The target is a NifU family protein from Candidatus Bathyarchaeota archaeon.

Target sequence: MLKEKVMDVLNAIKPFLEAYGNGYSEVNVDLDGNVRIKLKNSCLICKHLITQLLREKVPEVKEVAVS

Starting minibinder: SLEAQLAGMTISEFLMAIGVAQAATLRSPDGDPSYLVAVVRAIAKVNKDKELQEITVDLLEDAKEQLEAAGKLKGAKEVKDFIKEYKANN

Predicted complex (target, then binder):
């Protein structure tokens, strides 16, 4: 349930990340609602965008860490 | 109007707009940041959220640093001057 909502958001923004030459190398959603995402490449705008979008669309998430 | 459309946007939507403008700036041969500056000014007119303002400064600093690394020093200086203006007005 929570991971499905998170993946829906991440898949929706994937084309934007691809325009930056980026993508996800790891996505982890634990039972407490903490989300950890690893990007293929360093990208400050990607990190901020993913964090804000998850908070906006999936208010159930607790911590969001994008590296 | 553009301002009315911008006023209804979320922080993530503003970040996408800034990101498109940043990418265009970094791809341009001379690193001219005029479009990036115009987008940030337009957002600043309609949204006063402190978190968005802080992220915006981070992204402008990042754009400046990438322009410097690419040797596009005139563009980098223009971004540096704009960061100073932005902080003074926001």
């Amino acid at each position: 349930m929570l991971k499905e909502k998170v993946m829906d958001v991440l898949n929706a923004i994937k084309p934007f990340l691809e325009a930056y030459g980026n993508g996800y190398s790891e996505v982890n959603v634990d039972l407490d609602g903490n989300v950890r995402i690893k990007l293929k490449n360093s990208c400050l705008i990607c990190k901020h965008l993913i964090t804000q979008l998850l908070r906006e669309k999936v208010p159930e998430v607790k911590e969001v860490a994008v590296s | 109007s553009l301002e009315a459309q911008l006023a209804g946007m979320t922080i993530s939507e503003f970040l996408m707009a800034i990101g498109v403008a940043q990418a265009a700036t970094l791809r341009s041969p001379d690193g001219d940041p005029s479009y990036l500056v115009a987008v940030v000014r337009a957002i600043a007119k309609v949204n006063k959220d402190k978190e968005l303002q802080e992220i915006t400064v981070d992204l402008l600093e990042d754009a400046k640093e990438q322009l410097e690394a690419a040797g596009k020093l005139k563009g980098a200086k223009e971004v540096k001057d704009f960061i100073k203006e932005y902080k003074a007005n926001n």

Every structure and every change in binding described here is a computer prediction, not a lab measurement.

## Serine at position 10

T10S removes a methyl group from the binder's Thr10, a loop residue that hydrogen-bonds to the target's Glu56 and rests against it. The predicted binding call is no change, so the starting design stays. Serine loses the close packing but keeps the hydrogen bond, suggesting that the methyl adds little.

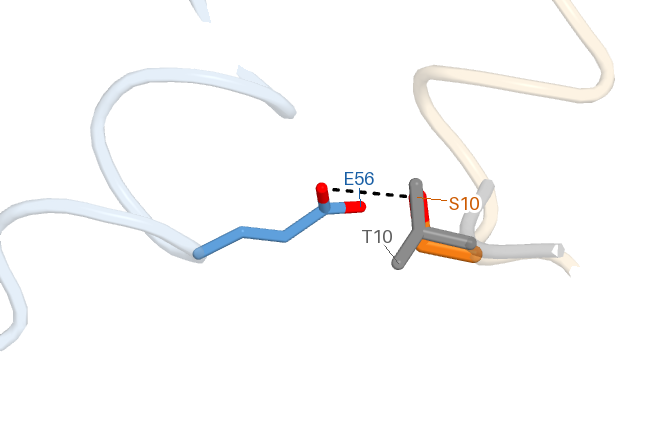
T10S beside the target's Glu56, with the old side chain in gray, the new one in orange and the target in blue. Each close-up shows one of several predicted models, with close polar atoms joined by dashes; a bond that most other predictions lack is treated as absent in the text.

## Methionine at position 23

A23M lengthens a residue in the binder's helix 2 that only grazes the target's Tyr20. The variant is predicted to bind more tightly and becomes the best design so far. Met23 lies against the target's Ala19 and Tyr20, while the binder's Gln22 gains a hydrogen bond to that tyrosine and its Arg27 gains one to the Ala19 backbone. The longer nonpolar side chain probably covers surface that alanine cannot reach.

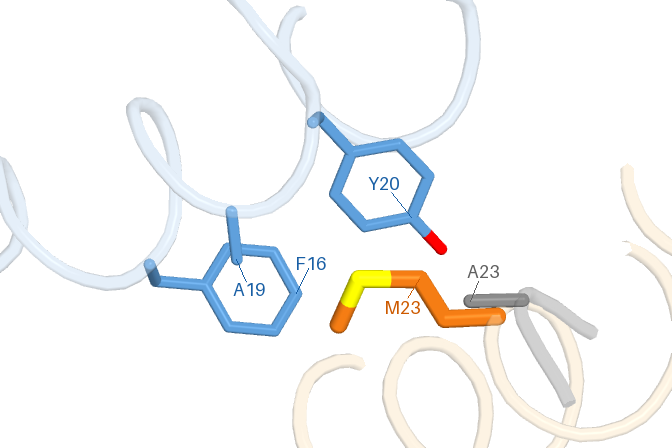
A23M with the target's Phe16, Ala19 and Tyr20.

## Serine at position 10, alongside Met23

T10S returns on the new background, where the binder's Thr10 still hydrogen-bonds to the target's Glu56. Put simply, the binder is expected to stick just as before, and the substitution is not kept. Serine's hydroxyl again appears to stand in for threonine's.

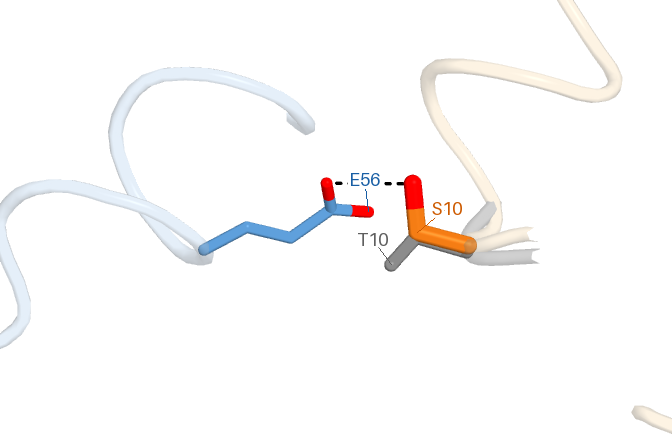
T10S next to the target's Glu56.

## Valine at position 27

R27V replaces the binder's helix 2 arginine that hydrogen-bonds to the backbone of the target's Ala19. The computed call is a loss of binding, so arginine stays. Valine makes no lasting contact, and the bond from the binder's Gln22 to the target's Tyr20 also disappears. Valine's side chain cannot donate a hydrogen bond and is probably too short to offer anything instead.

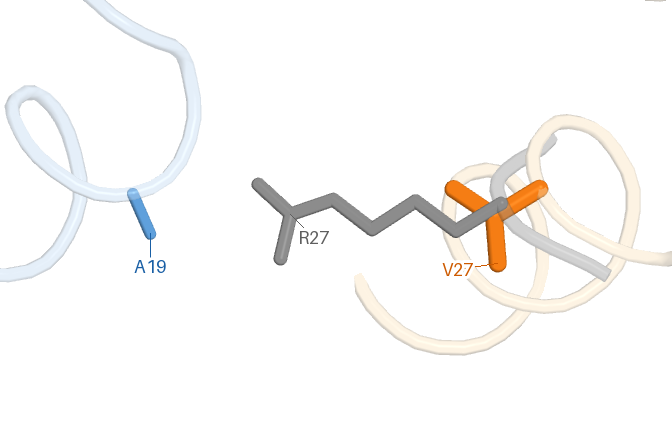
R27V with the target's Ala19.

## Positions 15, 55 and 59

L15N+I55L+L59F changes three nonpolar binder residues. Leu15, in helix 2, touches the target's His48, Leu49 and Gln52. In helix 4, Ile55 meets the same His48 and Gln52, and Leu59 meets the target's Leu44 and Ile45.

The variant is predicted to bind far less tightly and is dropped. It cannot be placed reliably on the target, so its contacts are unknown. A polar asparagine or a bulky ring could each upset this packing, but their effects cannot be separated here.

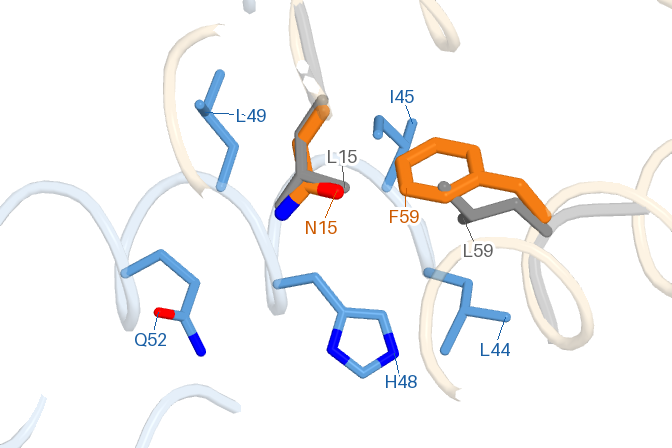
L15N and L59F, laid onto the earlier design's pose, with the target's Leu44, Ile45, His48, Leu49 and Gln52.

## Positions 11, 15 and 55

I11Y+L15F+I55P alters three binder residues that touch the target's Gln52, including Ile11 in helix 2, which also makes a backbone hydrogen bond to the target's Glu56. In short, the modelled binder sticks far less tightly, and the variant is discarded.

Tyr11 keeps the old contacts, but Phe15 loses the target's Leu49 and Pro55 loses its Gln52. The binder's Glu51 also lets go of the target's Gln52 and Arg55. Proline tends to distort helices and the rings may crowd the interface, though no single substitution can be blamed.

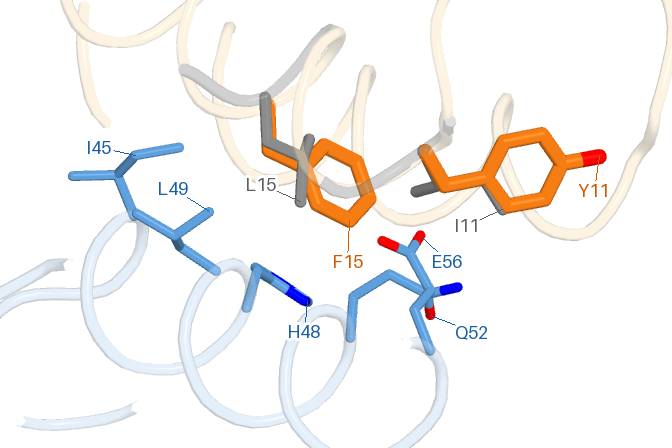
L15F and I11Y with the target's Ile45, His48, Leu49, Gln52 and Glu56.

## Phenylalanine at position 55

I55F puts an aromatic ring where the binder's Ile55 meets the target's His48 and Gln52. The predicted call is a large loss of binding, so isoleucine stays. Phenylalanine touches the same partners, and the binder's Leu15 even gains contact with the target's Ile45. These contacts do not explain the loss, although the ring may be too bulky to fit comfortably.

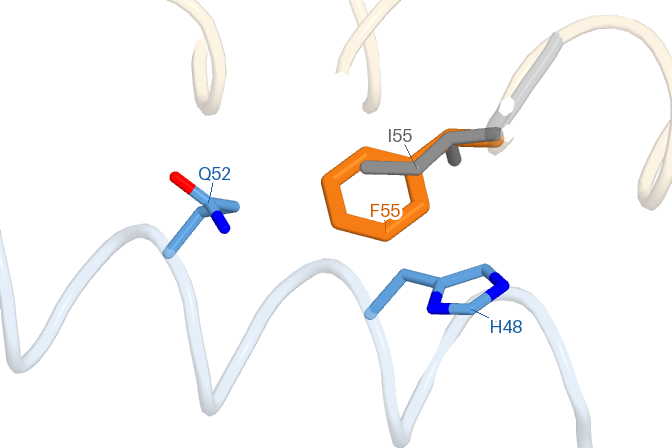
I55F with the target's His48 and Gln52.

## Methionine at position 22

Q22M replaces the binder's helix 2 glutamine that hydrogen-bonds to the target's Tyr20. The prediction has the binder holding on more tightly, making this the best design so far. Met22 gives up the bond and only brushes the tyrosine, so the contacts offer no clear explanation. One possibility is that a polar group here costs more to pull away from water than its bond repays.

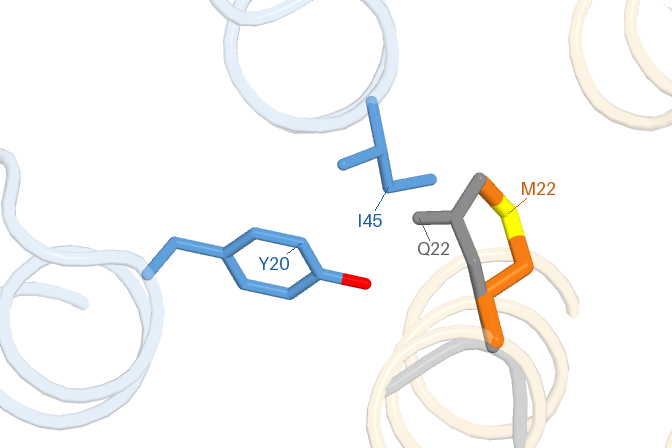
Q22M with the target's Tyr20 and Ile45.

## Serine at position 19

G19S adds a small polar side chain to the binder's Gly19, in helix 2, whose backbone hydrogen-bonds to the target's Tyr20. Put simply, the binder is expected to stick far less tightly, and glycine stays. Ser19 presses against the target's Phe16 and Ile45, and the backbone bond is gone. Glycine probably lets the helix approach so closely that even serine gets in the way.

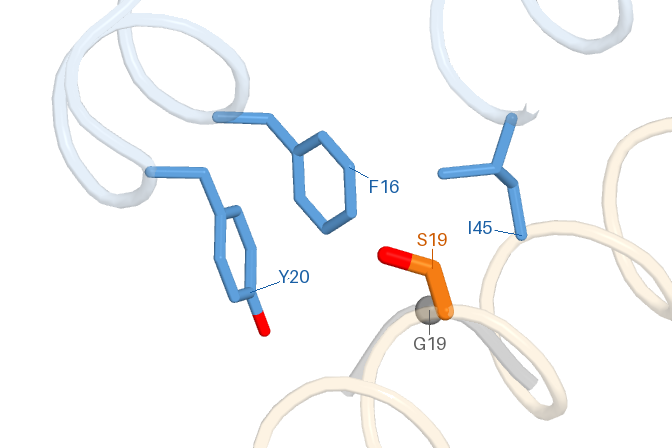
G19S with the target's Phe16, Tyr20 and Ile45.

## Positions 9, 10 and 47

M9K+T10S+N47S changes three loop residues of the binder: Thr10, which touches and hydrogen-bonds to the target's Glu56, and Met9 and Asn47, which have no regular target partner. The predicted binding call is a gain, and all three substitutions carry forward into the best design so far.

Ser10 keeps the hydrogen bond, Lys9 and Ser47 find no partner, and the binder's Ile55 loses touch with the target's Gln52. None of this explains the gain. Since T10S alone is neutral on earlier backgrounds, the other substitutions or the combination may act indirectly.

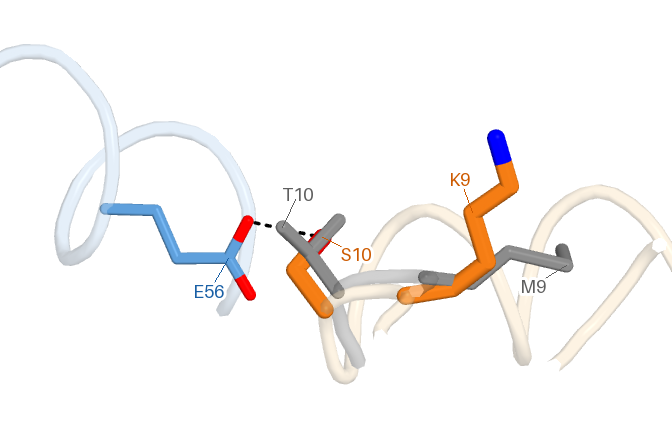
T10S and M9K with the target's Glu56.

## Positions 27, 51 and 62

R27D+E51S+D62E alters three charged binder residues. Arg27 bonds to the target's Ala19 backbone. In helix 4, Glu51 hydrogen-bonds to the target's Gln52 and forms a salt bridge with its Arg55, while Asp62 leans on the target's Leu44.

The variant is computed to bind less tightly and is set aside. Asp27 and Ser51 hold on to nothing, and Glu62 only skims Leu44, though the binder's Leu15 picks up the target's Ile45. The result echoes the removal of arginine in R27V, but any of the three substitutions could contribute.

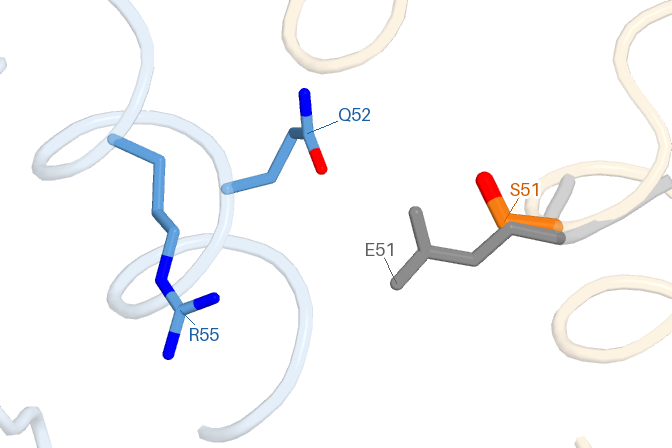
E51S with the target's Gln52 and Arg55.

## Phenylalanine at position 59

L59F, now on its own, enlarges the binder's Leu59 where it meets the target's Leu44 and Ile45. In plain terms, the modelled binder sticks far less tightly, so leucine stays.

The ring keeps Ile45 but trades Leu44 for the target's His48, and the surrounding contacts shift. The binder's Asp58 now touches Leu44 and hydrogen-bonds to His48, and its Ile55 regains the target's Gln52. Meanwhile, the binder's Leu15 and Asp62 lose the target's Leu49 and Leu44, respectively. The extra bulk seems to force a poorer fit despite the new contacts.

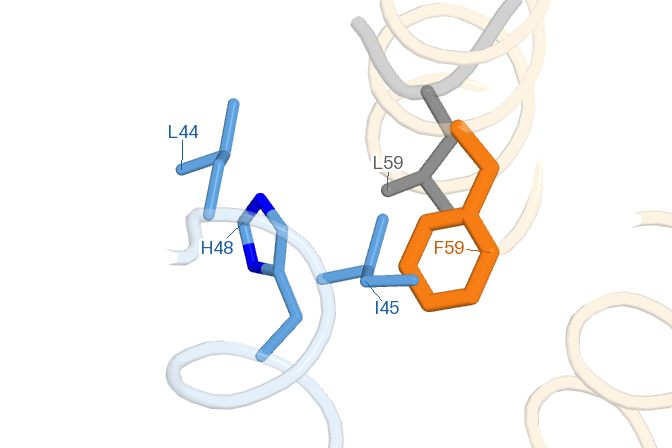
L59F with the target's Leu44, Ile45 and His48.

## Positions 12, 23 and 73

S12A+M23A+L73K shortens two side chains in the binder's helix 2 and adds a charge to helix 5. Ser12 sits against the target's Gln52 and Leu53 and bonds to its Glu56 through both backbone and side chain. Met23 covers the target's Ala19 and Tyr20, while Leu73 has no lasting target contact.

The predicted call is a loss of binding, and the variant is dropped. Ala12 loses only the side-chain bond, Ala23 reaches Tyr20 but not Ala19, and Lys73 finds no partner. The binder's Met16 also loses the target's Phe16, while its Leu15 gains the target's Ile45. Undoing A23M is a plausible cause, but the missing hydroxyl may matter too.

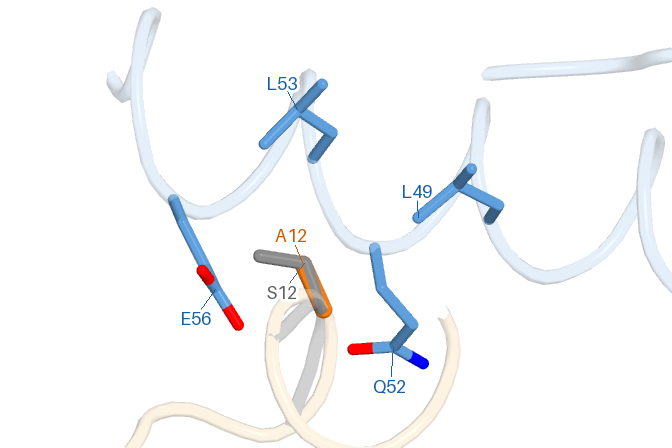
S12A with the target's Leu49, Gln52, Leu53 and Glu56.

## Valine at position 11

I11V trims one carbon from the binder's Ile11, which touches the target's Gln52 and makes a backbone bond to its Glu56. The variant is expected to bind just as tightly and is not kept. Valine preserves both interactions, so the extra carbon appears dispensable.

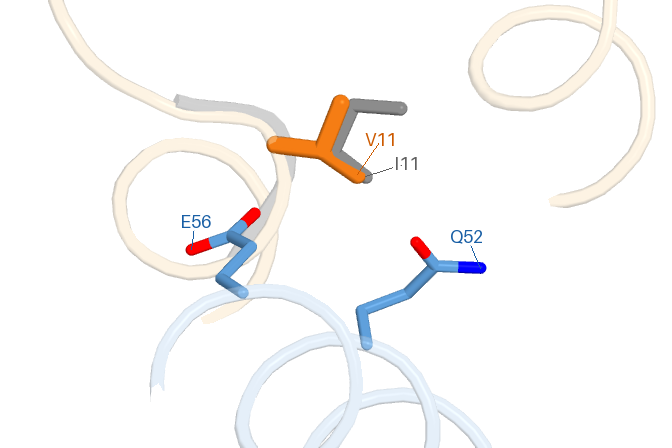
I11V with the target's Gln52 and Glu56.

## Glutamate at position 22

M22E places a negative charge where the binder's Met22 brushes the target's Tyr20. Put simply, the binder is predicted to stick less tightly, and methionine stays. Glu22 hydrogen-bonds to the tyrosine, and the target's Gln52 gains contact with the binder's Ile55 while losing its Ser12. Glutamine and glutamate both make the bond to Tyr20, yet both trail methionine, which suggests that this position prefers a nonpolar side chain.

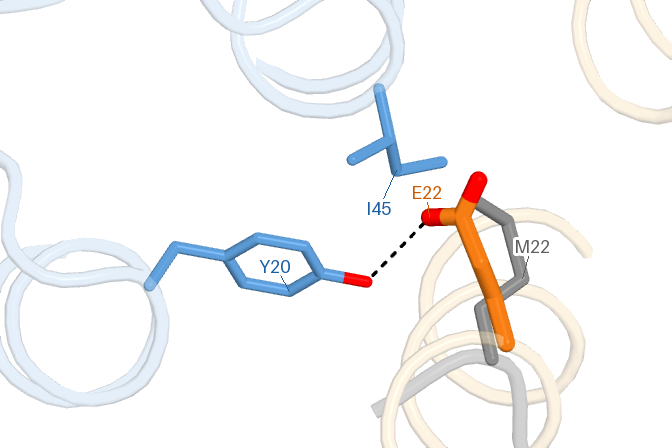
M22E with the target's Tyr20 and Ile45.

## Methionine at position 59

L59M swaps the binder's branched Leu59, against the target's Leu44 and Ile45, for a longer, more flexible chain. The computed binding call is a loss, so leucine remains. Met59 keeps both partners and adds the target's His48, while the binder's Leu15 and Ile55 gain the target's Ile45 and Gln52, respectively. Added contacts do not account for a loss, but phenylalanine also reaches His48, so leucine's shorter reach may simply fit better.

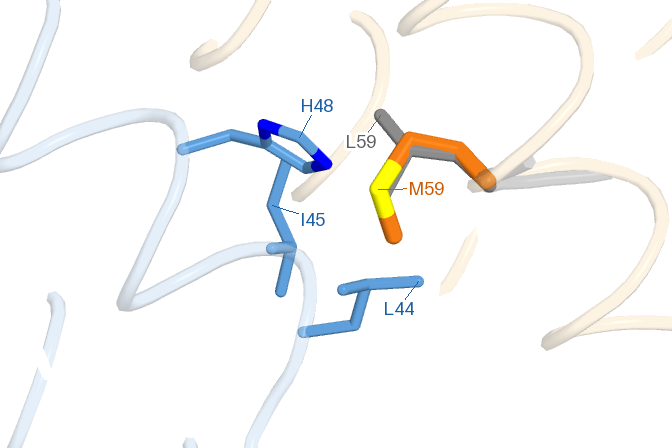
L59M with the target's Leu44, Ile45 and His48.

## Glycine at position 51

E51G removes the side chain of the binder's Glu51, which bonds to the target's Gln52 and pairs with its Arg55. The prediction leaves the binder holding on just as tightly, and the substitution is not kept. Gly51 makes neither interaction, so they probably add little, perhaps because water competes for them. This hints that the loss with R27D+E51S+D62E comes from outside position 51.

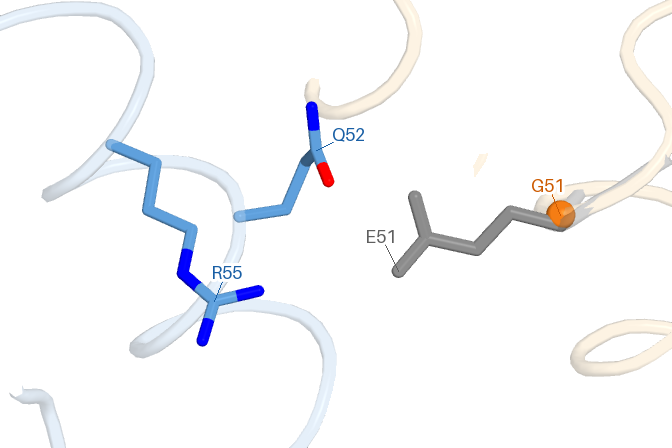
E51G with the target's Gln52 and Arg55.

## The resulting design

The best design overall comes from the M9K+T10S+N47S variant and carries M9K+T10S+Q22M+A23M+N47S relative to the start. It is predicted to bind far more tightly than the starting design, with a confidently modelled interface.

Final sequence: SLEAQLAGKSISEFLMAIGVAMMATLRSPDGDPSYLVAVVRAIAKVSKDKELQEITVDLLEDAKEQLEAAGKLKGAKEVKDFIKEYKANN

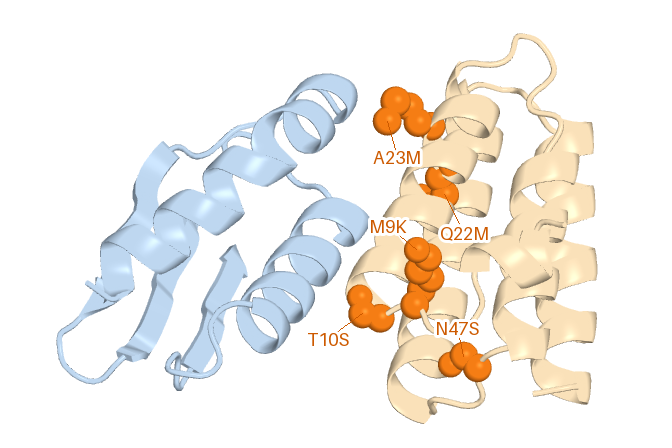
The whole final complex, with the target in pale blue, the binder in pale orange and side chains that differ from the start as orange spheres.

## What this target wants

The predictions favor closely fitted nonpolar packing along the target's helical stretch from Leu44 to Glu56, supplied by the binder's Leu15, Met16, Ile55 and Leu59, with isoleucine or valine at position 11. The target's Glu56 takes hydrogen bonds from the binder's backbone at 11 and 12, from Ser12, and from serine or threonine at 10. Around the target's Ala19 and Tyr20, the favored binder has glycine at 19, methionines at 22 and 23, and an arginine at 27 that reaches the target's backbone.

The predictions argue against phenylalanine at binder positions 55 or 59, methionine at 59, even a small serine at 19, polar side chains at 22 and short ones at 27. The salt bridge from the binder's Glu51 looks optional. In these models, a side chain that fits its space counts for more than one that merely adds contacts.